Designing a minibinder against archaeal prefoldin subunit alpha

The target is the alpha subunit of archaeal prefoldin, a chaperone that holds unfolded proteins.

Target sequence: MKKMSENEQKFRLALSQLNAYEQQAQVLEGRIEAINQMMEEIARASAALDELKNMVPDQEILVSLGAGTFLKARVAERERVVFQVGAGVVIEKSVDEVKAKLSERQGELQKSLQTTAQQLDAIVRRARELNRQVQDLAAKISEERGLR

The starting design is a helical minibinder of 78 residues: QKKSKESFFKALLKLLSKAGINDLLDALDNGSDPEEARKKIAEVGKSVLKEAKRKGELDDEEEEKLRTIFDVLKALAS

Here is the predicted structure of the unmutated complex.
Amino acid sequence: MKKMSENEQKFRLALSQLNAYEQQAQVLEGRIEAINQMMEEIARASAALDELKNMVPDQEILVSLGAGTFLKARVAERERVVFQVGAGVVIEKSVDEVKAKLSERQGELQKSLQTTAQQLDAIVRRARELNRQVQDLAAKISEERGLR
Amino acid sequence: QKKSKESFFKALLKLLSKAGINDLLDALDNGSDPEEARKKIAEVGKSVLKEAKRKGELDDEEEEKLRTIFDVLKALAS
Repeated sequence: MKKMSENEQKFRLALSQLNAYEQQAQVLEGRIEAINQMMEEIARASAALDELKNMVPDQEILVSLGAGTFLKARVAERERVVFQVGAGVVIEKSVDEVKAKLSERQGELQKSLQTTAQQLDAIVRRARELNRQVQDLAAKISEERGLR
Repeated sequence: QKKSKESFFKALLKLLSKAGINDLLDALDNGSDPEEARKKIAEVGKSVLKEAKRKGELDDEEEEKLRTIFDVLKALAS
């Protein structure tokens, strides 16, 4: 077993804790990105429903097939859409009803985003203080061991 | 001052993430291969410092502090 000074033991503990905070921050950052992606998807769907209201009957649109390839199609229905309500179940709803549900979902995601961002901020603040301790301990250990 | 602290903090977190610091800290407890641990710390340290210098993210004092952390980690892996 290696003999370690008190400062070396504290340094190892501080690094371990800092790494744990980094891992937690990465999880929270991933959640924030996922929430933002869902909110973007909702915003695009809502905008498309607004465009649907302004289309002429049987309007021609382009449907992406991928790899820069598109299919010409015509909009068959402008007043009702099919909406997924969970568990793989879809139902037909009016455009206005779907926009209301999308707006409600957007509000829920915004609240979740705020909560998650607050959690991340708290972890980052603790990690910054620990980072200062790591720097101070490293300097003390460097002097103790004559590393420079 | 606030911007400088943010850059150093990000550099240290990148070190911890890339080095697999949990594995290194476990190796310090077990002492299974100190030379391999020192080599990994040195390799990751060079990469992190080189990237931070290229981006101009660290001043000279911050670079020295980060290098000190690398040196301490290598010494503890002995």

The binder lies across the target's two terminal helices. From its helix 4, I69, V72, L73 and L76 gather around target F11, while A75 makes a backbone hydrogen bond to target R145. Helix 1 rests F9, L13 and L16 on a patch that includes target L18, E22, A127 and N131, and helix 2 sets L25 against target L15. Salt bridges join binder E6, D29 and E64 to target R128, R12 and R148, respectively.

Every structure and binding effect here, however plausible, is computed rather than measured. Each trial makes swaps in the binder and is compared with the parent, the best design so far.

Trial 1. With L12V and L73K, computed binding goes down sharply, and the parent stays. L73 had packed on target F11 and L15, while L12 only grazed target N131. The variant has no reliable pose, so its contacts are unknown. Burying a lysine's charge against hydrophobic residues is a plausible cause, though the shorter valine may contribute.

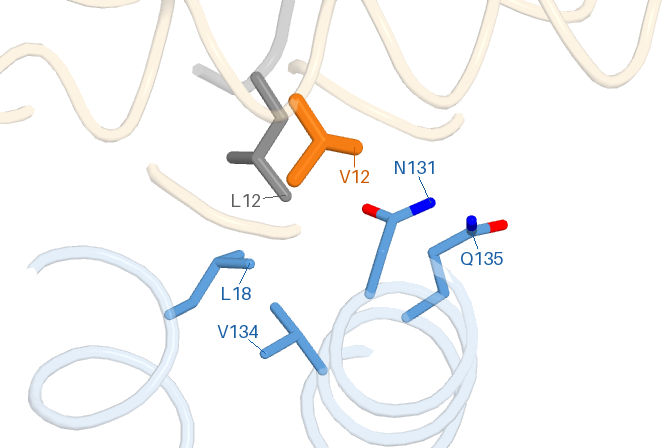
L12V, with the variant laid onto the parent's pose near target L18, N131, V134 and Q135; the old side chain is gray, the new one orange and the target blue. Dashes in these pictures mark polar contacts in a single prediction; a bond that most other predictions lack is treated as absent in the text.

Trial 2. S17K and L25F increase predicted affinity, and the variant becomes the parent. L25 lay against target L15 and S16. F25 keeps the L15 contact, packs on target R12 and hydrogen-bonds to it through the backbone. An aromatic ring suits arginine's long, flat side chain, which may explain the gain, although K17, at the rim, is not tested alone. Binder E64 loses its salt bridge.

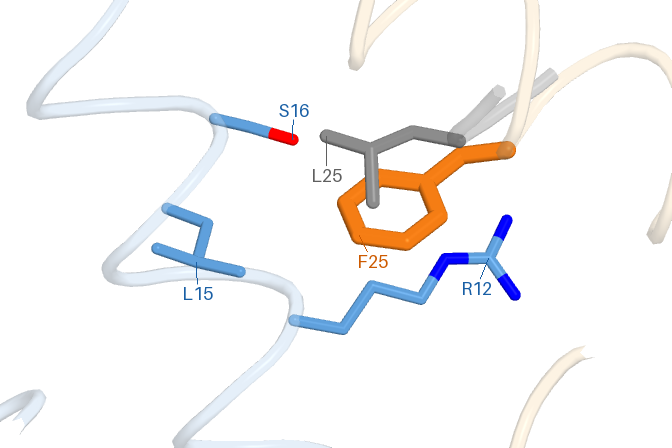
L25F beside target R12, L15 and S16.

Trial 3. E6D and D71L leave computed binding about level, so neither is kept. The shorter D6 still pairs with target R128. L71 packs on target R148, which D71 only brushed, but this brings no net benefit.

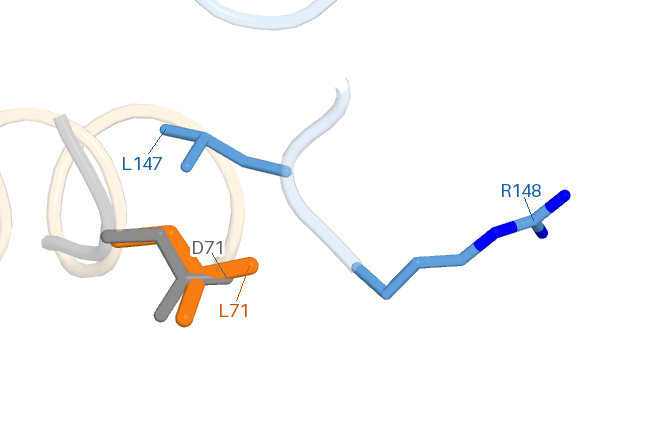
D71L beside target L147 and R148.

Trial 4. K5Q, F9L and L13Y give a better predicted binder, and all are carried forward. L9 keeps the phenylalanine's contacts with target A127 and N131 but releases R128. Y13 covers target L18 and E22 as leucine did, and Q5, unlike the lysine, skims target R128 and R132. Removing a positive charge near arginines could help, but the contacts single out no swap.

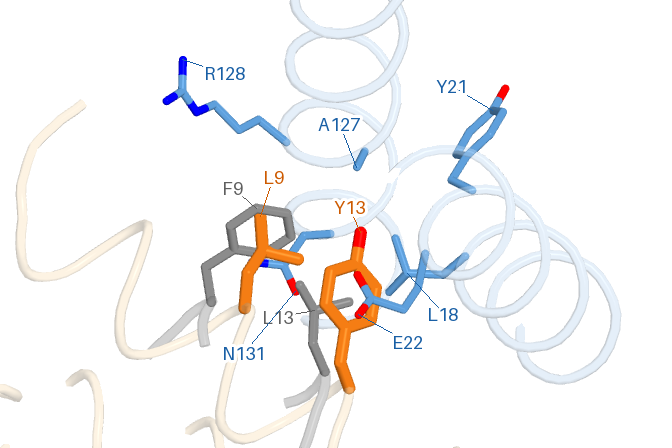
F9L and L13Y among target L18, Y21, E22, A127, R128 and N131.

Trial 5. The predicted effect of G31W and L76Q is strongly negative, and the parent stands. L76 packed on target E8 and F11. Q76 hydrogen-bonds to the E8 backbone and touches target R12, but leaves F11, probably a poor trade for hydrophobic packing. W31 makes no lasting target contact and might strain its loop, where glycine allowed more freedom.

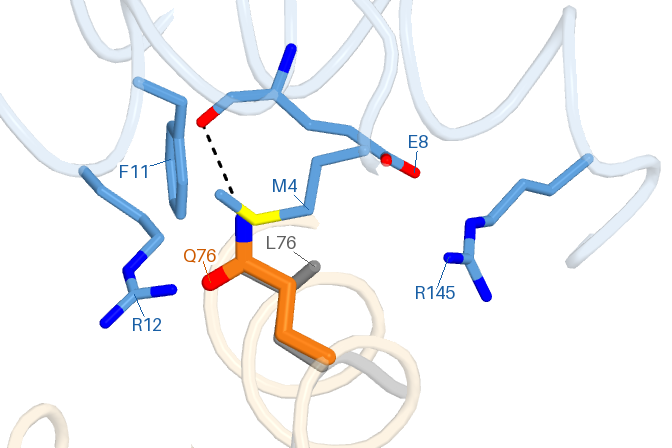
L76Q near target M4, E8, F11, R12 and R145.

Trial 6. E6D and Y13L are predicted to be harmless, but bring no gain and are dropped. D6 again holds target R128, and L13 meets target L18 and E22 just as tyrosine does. The ring at position 13 therefore seems dispensable.

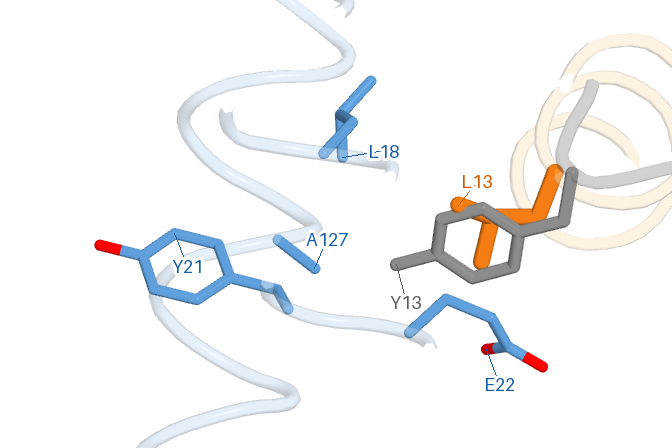
Y13L near target L18, Y21, E22 and A127.

Trial 7. Predicted affinity decreases with L9I, L28S and L76D, so the parent remains. I9 adds target E22 and R128 to leucine's contacts, and position 28 stays peripheral. D76, however, loses target E8 and F11. A short acid is ill suited to an aromatic ring and a neighboring glutamate, making it the likeliest cause.

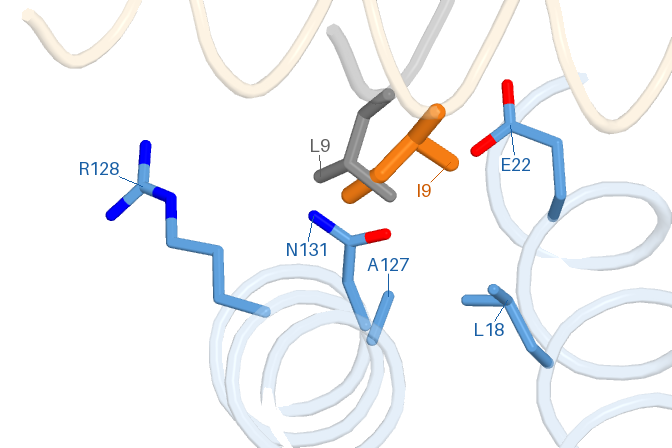
L9I among target L18, E22, A127, R128 and N131.

Trial 8. Q5N and A75P make a much poorer predicted binder and are discarded. Position 5 touches the target only lightly either way. P75 still packs on target R145 but loses alanine's backbone hydrogen bond to it and the contact with target L147. Binder V72 picks up a bond to R145, so helix distortion by proline may matter more than the lost bond.

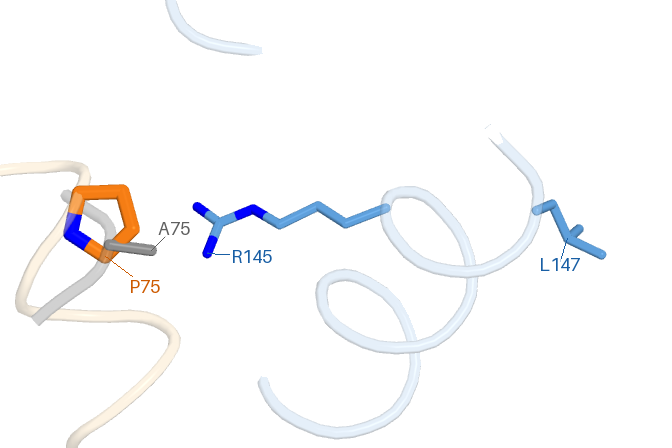
A75P beside target R145 and L147.

Trial 9. After L16Y and L76F, predicted affinity is essentially unchanged, as is the parent. Y16 extends from target L15 to N19 and S16, hydrogen-bonding to the serine. F76 retains target E8 and F11 and adds M4, I141 and R145. Both sites appear to accept aromatics, though losses elsewhere, including binder E6's salt bridge, may offset the added contact.

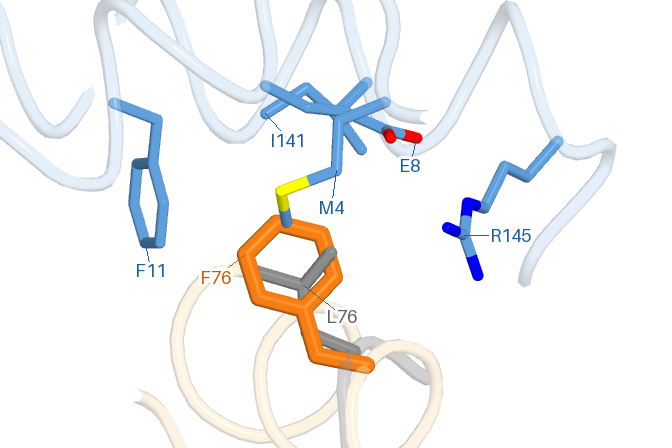
L76F among target M4, E8, F11, I141 and R145.

Trial 10. L9Y, K17R and L73V send computed binding down, and none is retained. Y9 trades target A127 for R128, binder E6 loses its salt bridge, and R17 stays at the rim. V73 still reaches target F11 but no longer L15. Either excess bulk at position 9 or too little reach at 73 could be responsible.

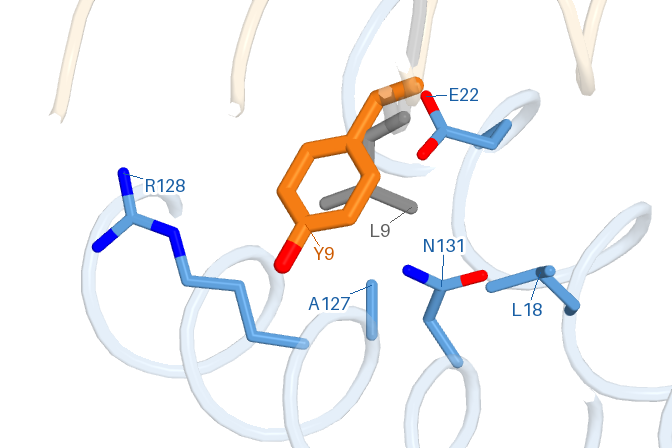
L9Y among target L18, E22, A127, R128 and N131.

Trial 11. Y13V and T68Y are predicted to be very harmful, so the parent is kept. V13 holds target E22 but loses L18. Where T68 touched only target A138, Y68 also spreads over A139, S142 and R148 and hydrogen-bonds to S142. Binder A75 stops packing on target R145, suggesting that the large ring displaces helix 4.

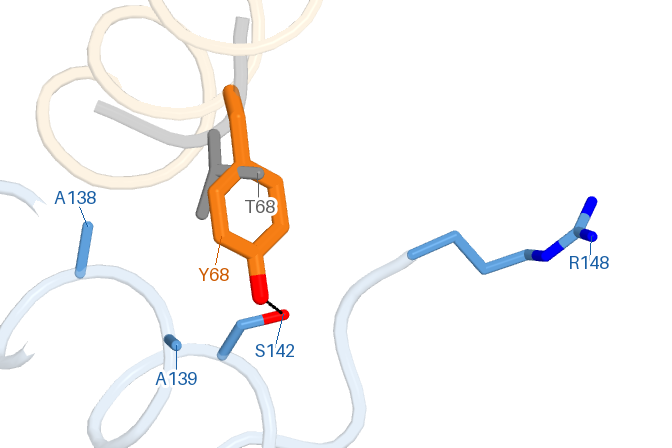
T68Y beside target A138, A139, S142 and R148.

Trial 12. With F8T and Y13V, the predicted effect is neutral and the parent stays. T8 replaces phenylalanine's packing on target N131 and Q135 with hydrogen bonds, which suit these amides. V13 again loses target L18. Its tolerance here points to T68Y as the main problem in trial 11, unless T8 is compensating.

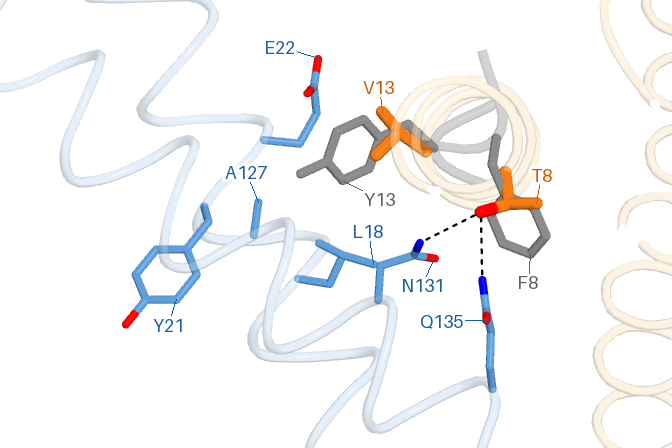
Y13V and F8T near target L18, Y21, E22, A127, N131 and Q135.

Trial 13. Computed binding goes up with L15F and S47E, which enter the new parent. Neither position has steady target contact before or after. Elsewhere, binder L12 gains target L15, binder I21 shifts from target L15 to N19, and binder N22 hydrogen-bonds to target S16. The effect may act through the binder's own fold, but the contacts do not settle it.

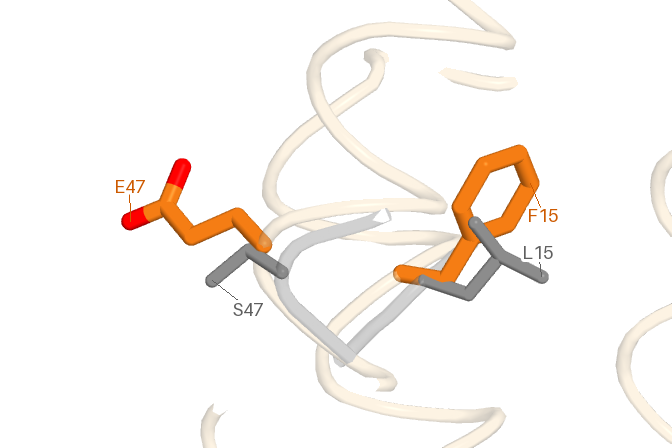
L15F and S47E, with no target residue near enough to draw.

Trial 14. For E6R and I21L, the predicted effect is negative, and both are set aside. R6 gives up target R128 for salt bridges with target E22 and E29, while L21 touches target L15 in place of N19. Binder Y13 and L16 both lose target L18, so the new charge pairs may pull helix 1 off its hydrophobic seat.

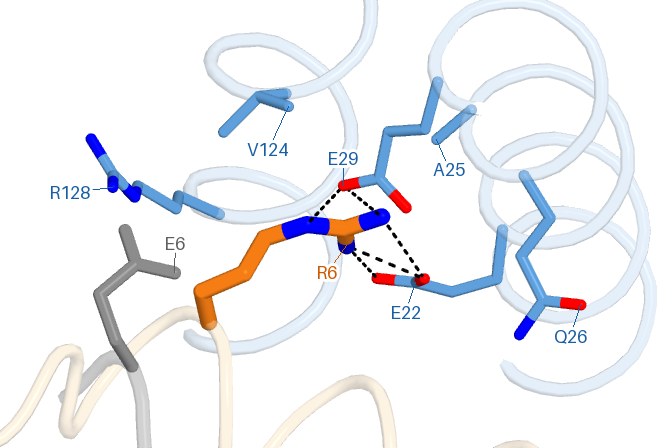
E6R among target E22, A25, Q26, E29, V124 and R128.

Trial 15. F8Q, K17N and I69E hardly move computed binding and are not adopted. Q8 hydrogen-bonds to target N131 and Q135, as threonine did, and N17 remains marginal. E69 keeps isoleucine's contacts with target F11 and V134 and adds A138. Perhaps its carbon stem does the packing while its charge stays exposed.

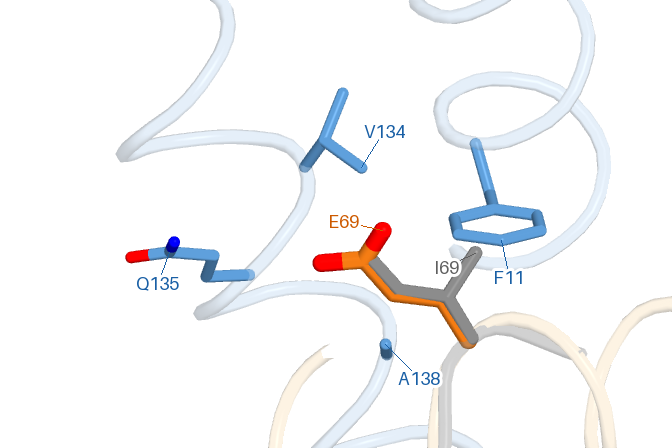
I69E near target F11, V134, Q135 and A138.

Trial 16. Q5F, D29F and L76A decrease predicted affinity steeply, leaving the parent in place. F5 gains packing on target V124, A127, R128 and N131. F29 packs on target M4, E8 and R12 but forfeits the R12 salt bridge, and binder E6 loses its bridge too. A76 no longer reaches target E8, F11 or R12. The emptied site fits earlier results at position 76, though any of the swaps may contribute.

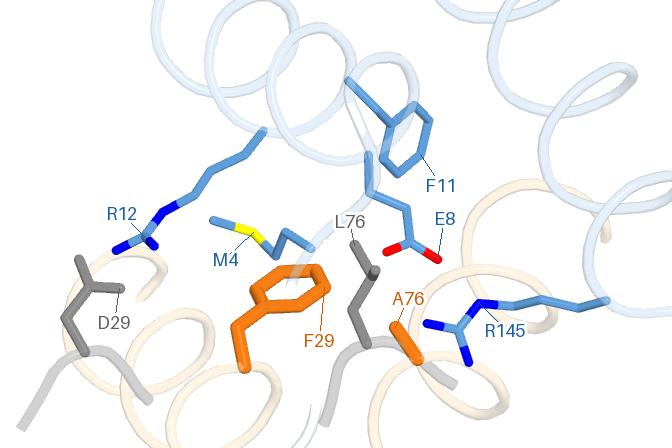
L76A and D29F near target M4, E8, F11, R12 and R145.

Trial 17. Y13K and V72M yield a poorer predicted binder and are not kept. K13 forms a salt bridge with target E22 but loses L18, a loss tolerated with valine in trial 12. M72 keeps target F11, I141 and S142 but loses A138, while binder T68 lets go of A138 and binder A75 of R145. The longer methionine may wedge helix 4 away, though the lysine's charge could also cost something.

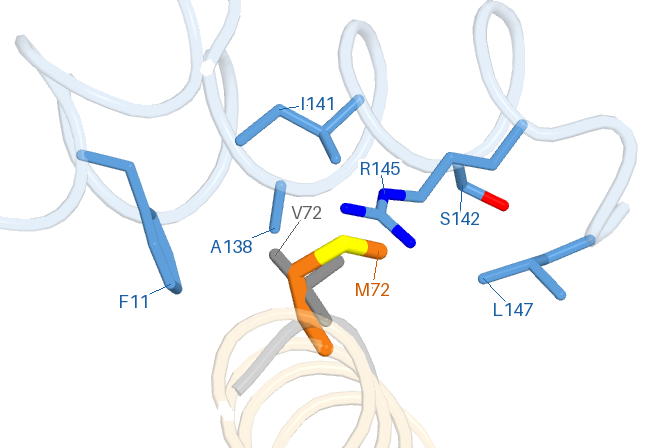
V72M among target F11, A138, I141, S142, R145 and L147.

The best design is the one from trial 13, carrying K5Q, F9L, L13Y, L15F, S17K, L25F and S47E. It is a far better predicted binder than the start, and its interface is modelled with confidence.

Final sequence: QKKSQESFLKALYKFLKKAGINDLFDALDNGSDPEEARKKIAEVGKEVLKEAKRKGELDDEEEEKLRTIFDVLKALAS

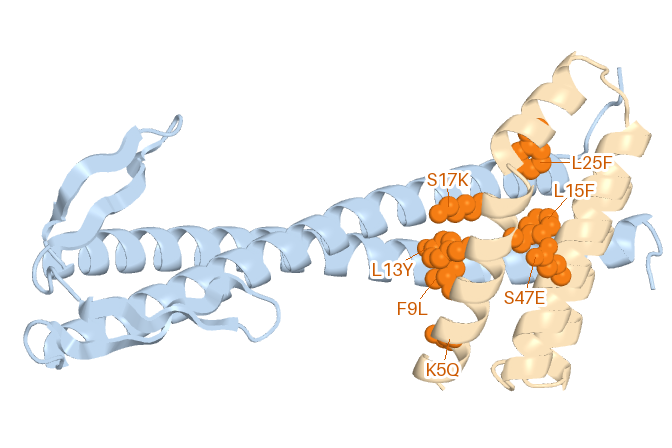
The whole final complex, with the target pale blue, the binder pale orange and side chains that differ from the start as orange spheres.

The predictions favor hydrophobic cover for target F11 and L15, although grouped swaps leave each position's share uncertain. On binder helix 4, that means leucine at 73 and leucine or phenylalanine at 76, with compact T68, V72 and A75 letting the helix sit close. On helix 2, they favor F25 and an acidic D29 against target R12. On helix 1, they favor an acid at 6 facing target R128, leucine at 9, and uncharged packing at 13 and 16 around target L18. Positions 8 and 69 appear to accept polar side chains, and positions away from the interface are also worth varying.

The predictions argue against small or polar residues at 76, a charged or shortened residue at 73, added bulk at 68 or 72, proline at 75 and charge reversal at 6. Extra contacts alone do not ensure higher predicted affinity, especially when existing packing is lost to make them.